# Mutating a minibinder against a Rhizobium Imm6 family protein

The target is an Immunity Imm6 family protein from Rhizobium, possibly a single domain of it.

Target sequence: MNLRTELTGLPPRKQARRLAAVAAFLLAHIAKSEIDATEAEAALAAIRGWGDGADLTGRYFSDLIYSEDERGTLRRLSEAAGKPSEDGWNALTTTTMYVAWLVFQETGEPMPSDVNEVGEDSLDLLDDQLAELG

Starting minibinder sequence: SKELAEEADNLLFDIIDLIYAIAGESGLNKGIRESLDIVFDVVDEYKGNLEKLIEILKEIKSTLEEILEKVREANAQ

Computed backbone of the complex, before any changes:
Amino acid sequence: MNLRTELTGLPPRKQARRLAAVAAFLLAHIAKSEIDATEAEAALAAIRGWGDGADLTGRYFSDLIYSEDERGTLRRLSEAAGKPSEDGWNALTTTTMYVAWLVFQETGEPMPSDVNEVGEDSLDLLDDQLAELG
Amino acid sequence: SKELAEEADNLLFDIIDLIYAIAGESGLNKGIRESLDIVFDVVDEYKGNLEKLIEILKEIKSTLEEILEKVREANAQ
């Protein structure tokens, strides 16, 4: 069983709820080698919250990934991290980006180009990233 | 039927959460895929008998809850 097969038959919010389990695992992995995992905690809270019915925007999610005005965005952290936490940050970024893609589709907001390139293939990438963790 | 399917789905949801929590909190990541594959094989095998599936999923959930508790006790030491 892989994430694509598990998730793509589910409603988008249920997909996010299942991915909250993945995000929580990734937070635990990151926290073993990072003193400050605030950005991972924020991503988990957003994913879990939206999966549980919170009224969040796609922009809220994309800001977690791309906001250049905020310290410690997921993209910045994944690029700056060394092993072992780098793989965790990369997988969490993939997870959060996939959920952002779901949220933008539900809200109808204009998608940023990087989000627009996300698709169900990102779940295959996430499977590979999770396998590399261990 | 619909109620049984929903109960099975909720149990599966809880089981997946527990598998990831155990792996994350114990640092023993290598068993996640194998554990998930076993659980989904159970779902596929028993999907034609939801009452039996629910019984099995409850047992799996209870076992994972015990494992997670032991992992947390070990971490608190």

All structures and binding outcomes described here are computed predictions, not measurements.

Trial 1. The starting design is the running best for now, and its first mutation is Phe13Lys. Phe13, in the binder's first helix, packs against the target's Arg17 and Arg18. Predicted binding affinity following Phe13Lys turns out far lower, and the mutation is dropped. The variant cannot be placed on the target with confidence. Lysine brings a positive charge to a patch already rich in it, so repulsion is a likely cause.

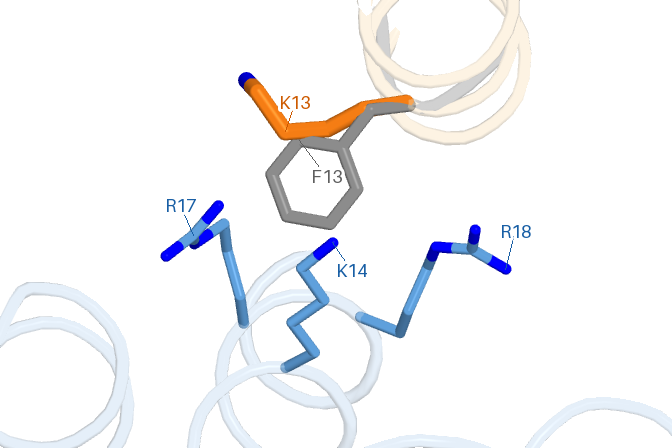
Phe13Lys beside the target's Lys14, Arg17 and Arg18, with the old side chain in gray, the new one in orange and the target's residues in blue. Here and below, any dashes link polar atoms that lie close in one sampled model; a bond that most other predictions lack is treated as absent in the text.

Trial 2. Phe40Tyr adds a hydroxyl to a ring in the binder's second helix that rests on the target's Met1 and Glu6. With Phe40Tyr, predicted binding comes out stronger than for the running best, and the mutation is carried forward. Tyr40 keeps the packing and adds hydrogen bonds to the target's Glu6 and Arg18, although the binder's Asn29 loses touch with the target's Gly134. A tyrosine hydroxyl can both donate and accept hydrogen bonds, which probably suits a ring surrounded by charged groups.

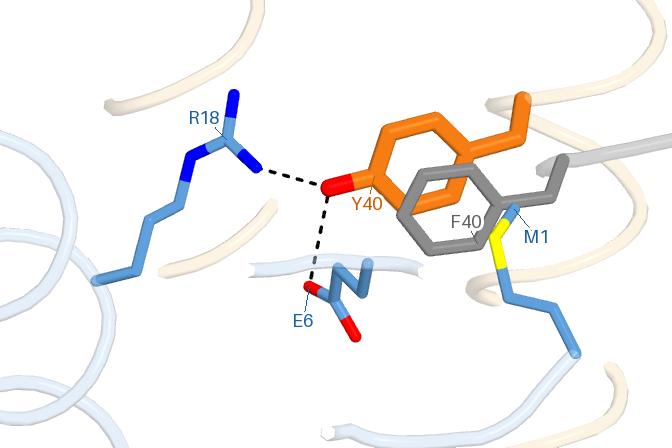
Phe40Tyr with the target's Met1, Glu6 and Arg18.

Trial 3. Let's talk about Tyr20Ile. Tyr20, in the first helix, lies against a hydrophobic patch formed by the target's Ala21, Val22 and Phe25. The mutation is predicted to hurt binding badly and is discarded. No reliable binding arrangement emerges. Isoleucine is hydrophobic too, so that property alone seems insufficient: a short, branched side chain probably cannot cover the surface that a broad, flat ring does.

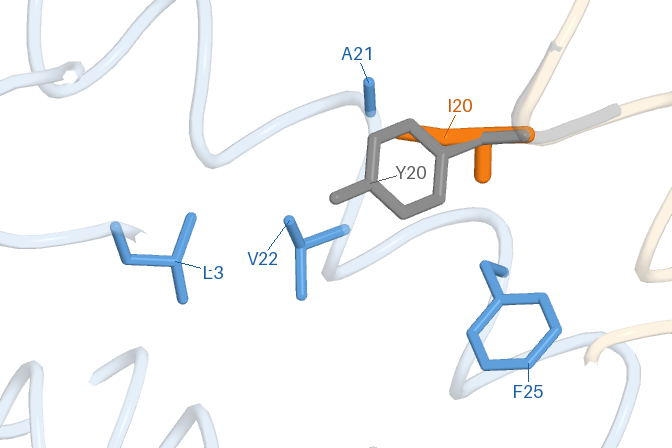
Tyr20Ile, overlaid on the earlier design's pose, with the target's Leu3, Ala21, Val22 and Phe25.

Trial 4. Phe13Trp and Arg33Gln arrive together. In the running best, Phe13 packs against the target's Lys14, Arg17 and Arg18. Arg33, in the second helix, touches the target's Met1 and Asn2, hydrogen-bonds to the Met1 backbone and forms salt bridges with Glu6 and Asp127. With this pair on the binder, predicted affinity decreases sharply relative to the running best, and neither mutation is kept. The position of the variant on the target is uncertain. Tryptophan may be too bulky, and neutral glutamine cannot make salt bridges, but this trial does not separate the two effects.

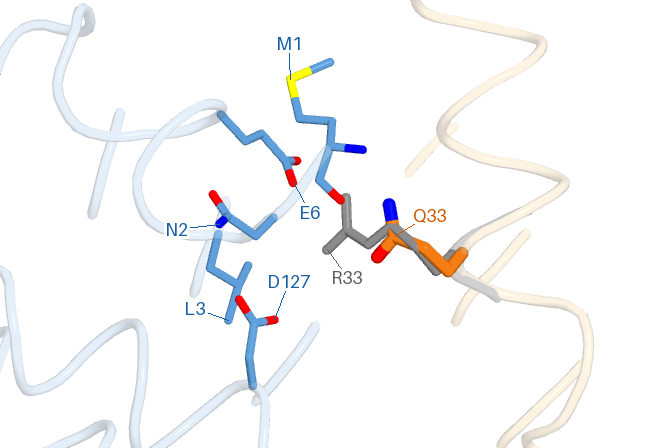
Arg33Gln, overlaid on the earlier design's pose, with the target's Met1, Asn2, Leu3, Glu6 and Asp127.

Trial 5. Ala23Gly, in the first helix, is paired with Asn29Tyr, in the second. Both original residues lean on the target's Phe25. Here's the takeaway for the pair: predicted binding improves, and both mutations join the running best. Gly23 only grazes Phe25, while Tyr29 packs against it and extends to the target's Leu130. The binder's Arg33 gives up its salt bridge to the target's Asp127. The new ring may bury more hydrophobic surface, or removing the alanine methyl may let the helices settle differently; neither mutation can take the credit alone.

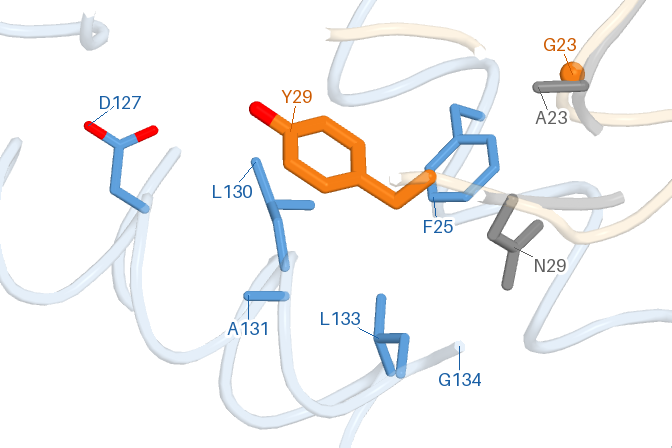
Asn29Tyr and Ala23Gly, with target residues including Phe25, Asp127 and Leu130.

Trial 6. Phe13Asp puts a small acid in place of the ring that lies against the target's Lys14, Arg17 and Arg18. Predicted binding affinity following Phe13Asp turns out higher, so this variant becomes the running best. Asp13 forms salt bridges with Lys14 and Arg18 and still touches Arg17. Nearby, the binder's Asp9 gains a salt bridge to Arg18 and its Leu12 packs against that same arginine; farther off, Tyr29 reaches the target's Ala131. Charge complementarity would explain both this result and trial 1. Phenylalanine is tolerated by the basic patch, but an acid can pair with it.

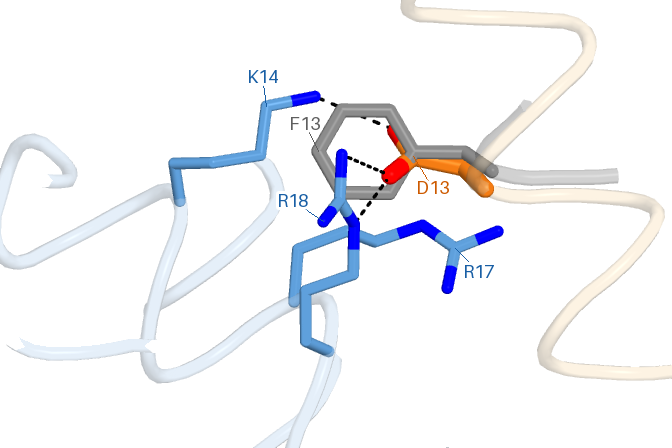
Phe13Asp with the target's Lys14, Arg17 and Arg18.

Trial 7. Arg33Phe replaces the arginine that touches the target's Met1 and Asn2, hydrogen-bonds to the Met1 backbone and pairs with Glu6. With Arg33Phe, modelled binding comes out weaker than for the running best, and arginine stays. Phe33 packs against the target's Met1, Leu130 and Ala131. The binder's Tyr29 leaves the latter two, instead touching the target's Leu133 and hydrogen-bonding to its His29 and Lys32, while Tyr40 loses its hydrogen bond to Glu6. The new contacts apparently fail to repay the lost polar interactions around Met1 and Glu6.

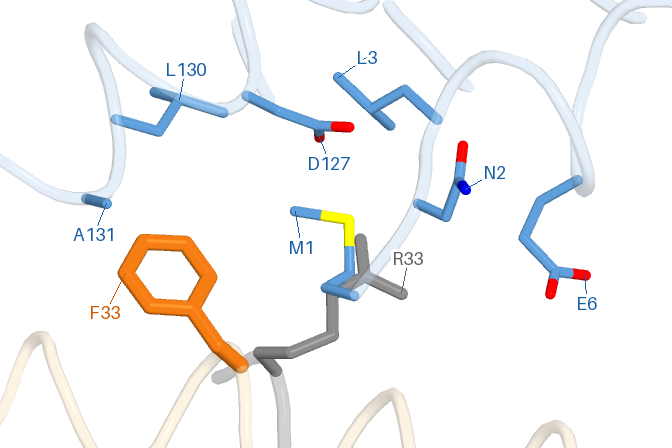
Arg33Phe, with target residues including Met1, Glu6, Leu130 and Ala131.

Trial 8. Let's talk about Asp14Met and Tyr20Lys, made together in the first helix. Asp14 only brushes the target's Arg17, whereas Tyr20 covers its Ala21, Val22 and Phe25. The pair is expected to hurt binding severely and is set aside. The prediction gives no trustworthy complex. Given trial 3, losing the ring and putting a charge on the hydrophobic patch is the likelier cause, though removing an acid near the target's basic residues could contribute.

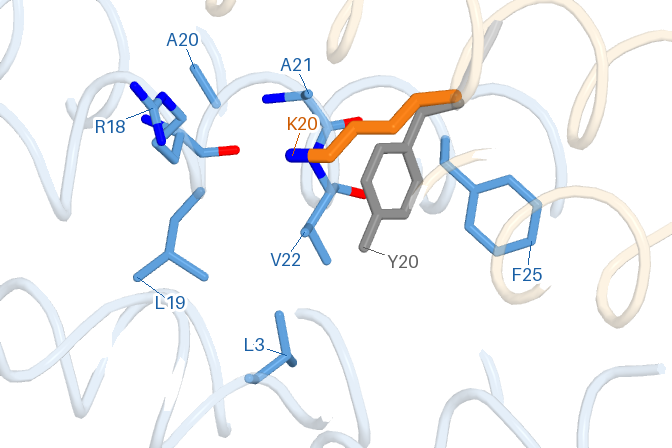
Tyr20Lys, overlaid on the earlier design's pose, with target residues including Ala21, Val22 and Phe25.

Trial 9. Leu36Glu changes a second-helix residue that has only marginal contact with the target's Glu6. With this variant of the binder, predicted affinity decreases relative to the running best, so Leu36 remains. Glu36 places its negative charge close to that of Glu6, and repulsion is the natural inference. A position that makes little contact can still cost something when it carries an unsuitable charge.

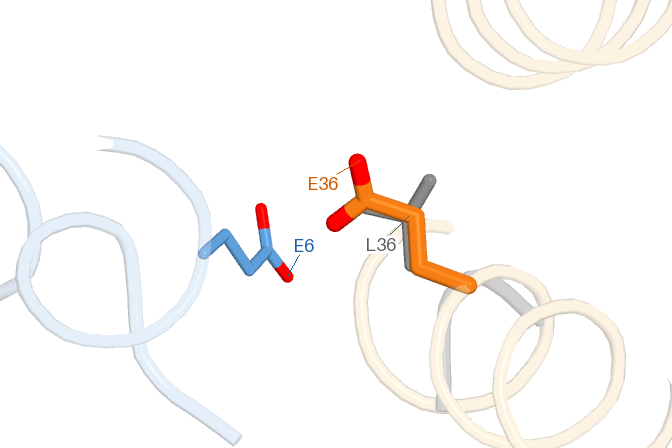
Leu36Glu with the target's Glu6.

Trial 10. Asp17Ser removes a first-helix acid that forms a salt bridge with the target's Arg17. Here's the takeaway for Asp17Ser: predicted binding holds about steady, and the running best keeps Asp17. Ser17 just reaches the target's Ala21. The binder also loses the packing of Leu12 on the target's Arg18, Asp13 on its Arg17 and Arg33 on its Asn2. The salt bridge seems dispensable, perhaps because water competes well for these charges and other binder acids remain nearby.

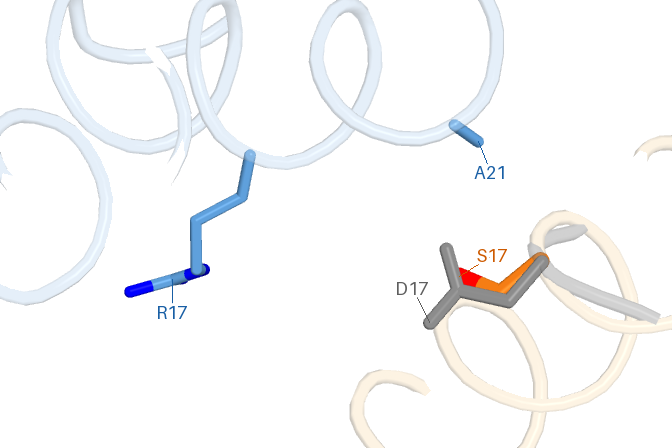
Asp17Ser with the target's Arg17 and Ala21.

Trial 11. Leu36Ala shortens the leucine that skims the target's Glu6. Computed binding affinity following Leu36Ala turns out essentially unchanged, and the mutation is not adopted. Ala36 has no consistent contact with the target. Elsewhere, the binder's Tyr29 trades its packing on the target's Phe25 for a hydrogen bond to Asp127, Asp37 gains packing on the target's Met1, and Arg33 slips off its Asn2. Since leucine's bulk appears unnecessary, the penalty in trial 9 more likely comes from adding the charge.

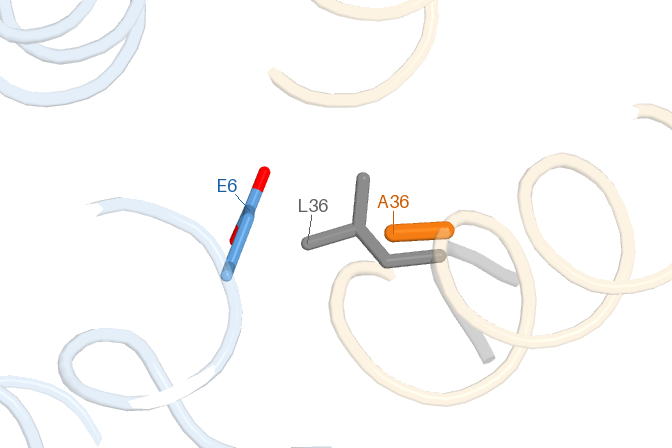
Leu36Ala with the target's Glu6.

Trial 12. Tyr29Asn restores the starting residue in place of a ring that now packs against the target's Phe25, Leu130 and Ala131. With Tyr29Asn, predicted binding comes out about equal to the running best, which retains Tyr29. Asn29 still touches Phe25 and hydrogen-bonds to the backbone of the target's Leu133, possibly making up for the lost packing. This is a reason not to credit tyrosine alone for trial 5, although the binder has also gained Asp13 since then.

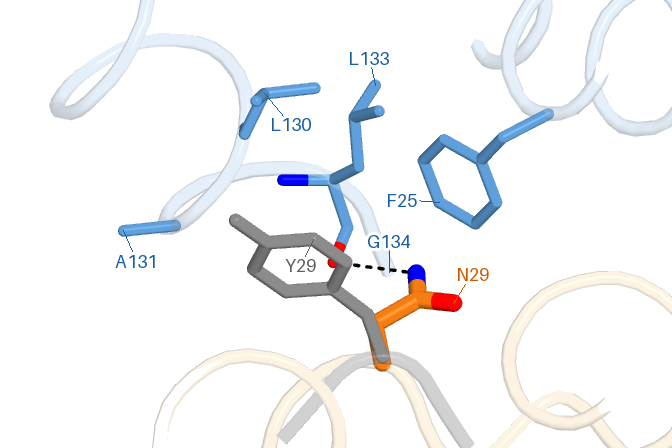
Tyr29Asn, with target residues including Phe25, Leu130, Ala131 and Leu133.

Trial 13. Let's talk about Arg33Ile. Arg33 lies against the target's Met1 and Asn2, with a hydrogen bond to the Met1 backbone and a salt bridge to Glu6. The mutation is predicted to hurt binding greatly and is not kept. Ile33 retains only packing on Met1, which the binder's Leu36 now touches too. Like phenylalanine, isoleucine cannot supply arginine's polar interactions. It also does not reach the target's Leu130 and Ala131, which may be why it fares worse.

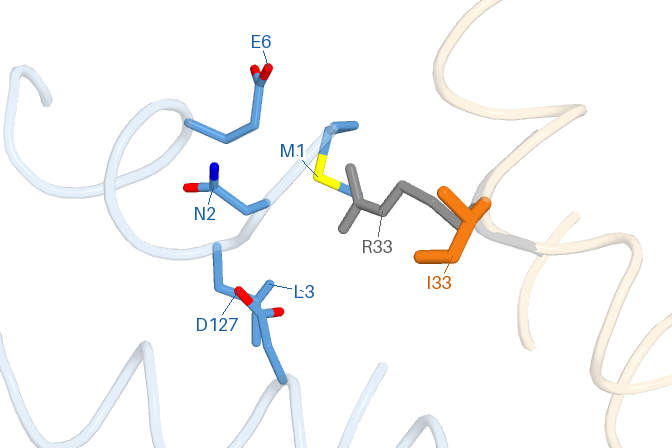
Arg33Ile, with target residues including Met1, Asn2 and Glu6.

Trial 14. Leu28Ile alters the loop between the binder's helices, where Leu28 makes no lasting contact with the target. With this variant of the binder, predicted affinity increases relative to the running best, and Ile28 is carried forward. It makes only glancing contact with the target's Gly134, while the binder's Arg33 stops touching the target's Asn2. These contacts do not explain the gain; an effect on the shape of the loop is one possibility.

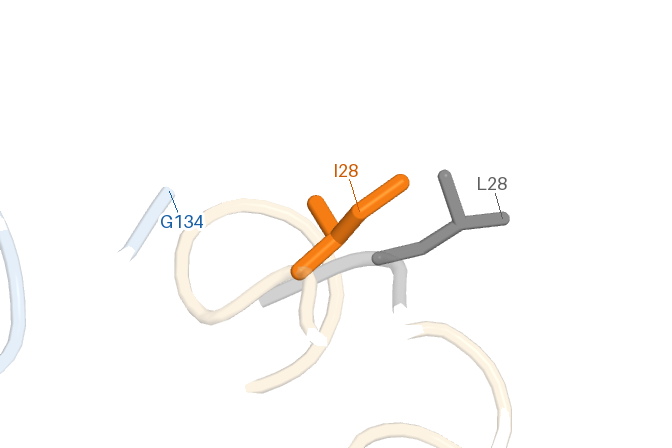
Leu28Ile with the target's Gly134.

Trial 15. Tyr20Asn is combined with Leu36Met. Tyr20 sits on the target's Ala21, Val22 and Phe25, and Leu36 is at the fringe of its Glu6. Here's the takeaway for this combination: predicted binding deteriorates steeply, and both mutations are dropped. No dependable placement on the target is found. Position 36 tolerates alanine, while every variant lacking Tyr20 has fared poorly, so suspicion falls on the small, polar asparagine. Methionine is not tested alone, however.

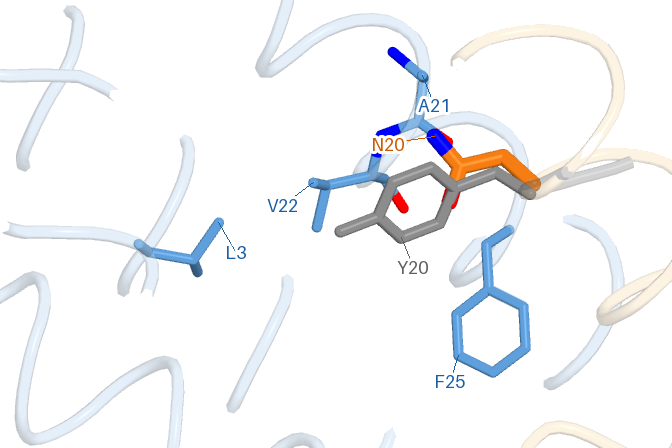
Tyr20Asn, overlaid on the earlier design's pose, with the target's Leu3, Ala21, Val22 and Phe25.

Trial 16. Arg33Ile is tried again, now with Ile28 in the binder. Here Arg33 packs on the target's Met1, hydrogen-bonds to its backbone and pairs with Glu6. Predicted binding affinity following Arg33Ile turns out much lower, and arginine is retained. Ile33 hardly reaches even Met1. Seeing the same result in two backgrounds strengthens the inference that this site needs arginine's length and charged tip.

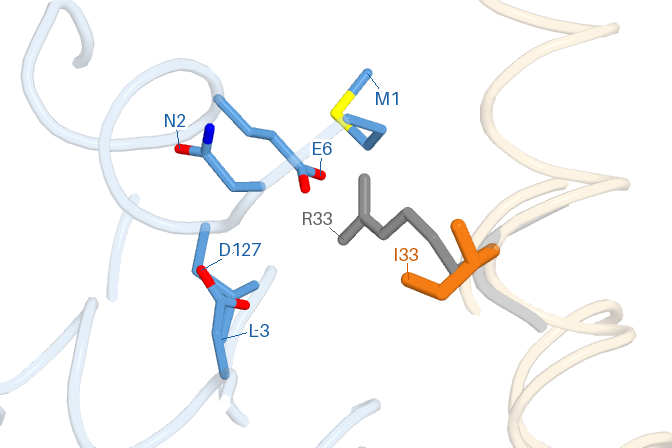
Arg33Ile in the Ile28 background, with target residues including Met1, Asn2 and Glu6.

Trial 17. Gly23Ile adds a branched side chain to the first helix, where glycine has only faint contact with the target's Phe25. With Gly23Ile, modelled binding comes out weaker than for the running best, so Gly23 stays. Ile23 finds no stable contact with the target, leaving the loss unexplained by the interface. The extra bulk might disturb how the binder's own helices fit together.

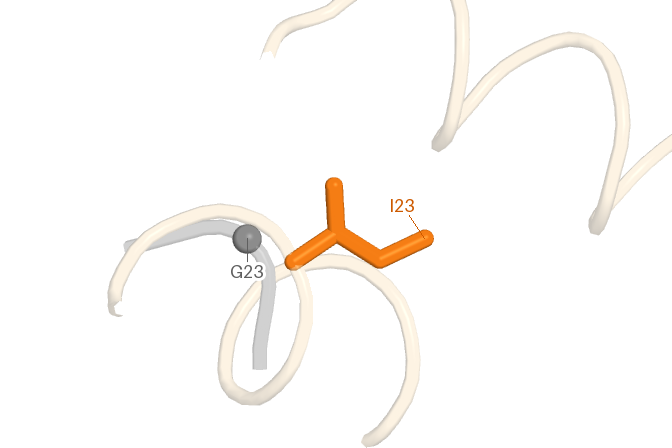
Close-up of Gly23Ile, with no target residue near enough to be drawn.

Trial 18. Let's talk about Ile32Thr. Ile32, in the second helix, packs against the target's Phe25. The mutation is predicted to leave binding much as it is, and the running best is unchanged. Thr32 keeps only a light touch on Phe25. Threonine preserves isoleucine's branched shape in a smaller, more polar form, and the binder's Tyr20 and Tyr29 may already cover Phe25 well enough.

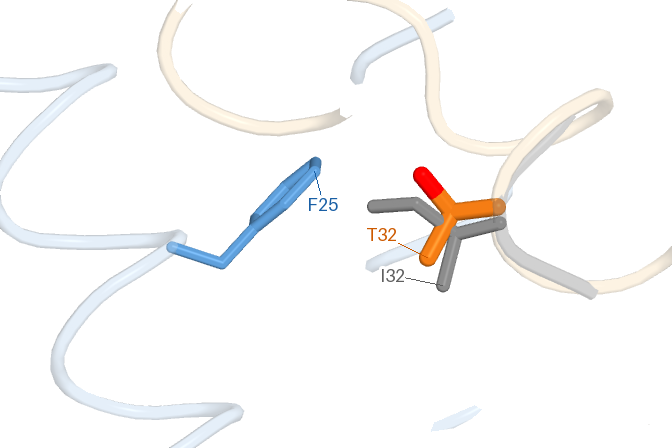
Ile32Thr with the target's Phe25.

The overall best design comes from trial 14 and carries Phe13Asp, Ala23Gly, Leu28Ile, Asn29Tyr and Phe40Tyr. It is predicted to bind far better than the starting design, and its interface is modelled with confidence.

Final sequence: SKELAEEADNLLDDIIDLIYAIGGESGIYKGIRESLDIVYDVVDEYKGNLEKLIEILKEIKSTLEEILEKVREANAQ

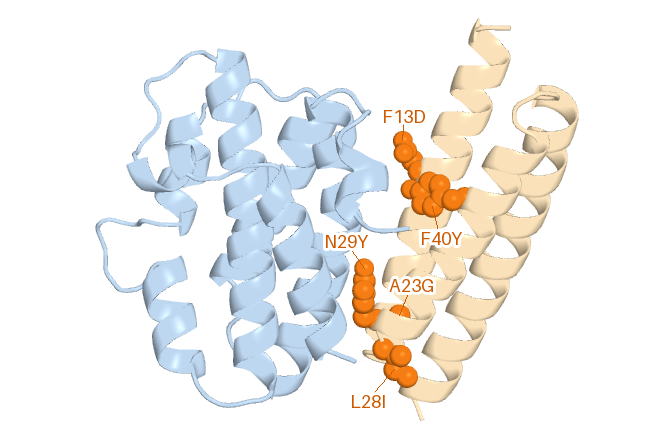
The whole final complex, with the target in pale blue, the binder in pale orange and the side chains that differ from the start as orange spheres.

Against this target, the predictions favor a binder that matches three surfaces. The basic patch of Lys14, Arg17 and Arg18 suits acids, especially the binder's Asp13, supported by Asp9 and by packing from Leu12 and Ile16; Asp17 appears optional. The hydrophobic patch of Ala21, Val22 and Phe25 favors a broad ring, supplied by the binder's Tyr20. Around it, binder positions 29 and 32 accept smaller polar residues, and the Gly24 backbone hydrogen-bonds to the target's Lys32. The region around the target's Met1 and Glu6 favors the binder's Arg33 and Tyr40, which combine packing with polar bonds, while Asp37 also hydrogen-bonds to the Met1 backbone.

The predictions also favor a small residue at binder position 23 and isoleucine over leucine at 28, for reasons the contacts leave open. They argue against a positive charge at 13, giving up the ring at 20, a hydrophobic replacement for Arg33, and an acid at 36 beside the target's Glu6.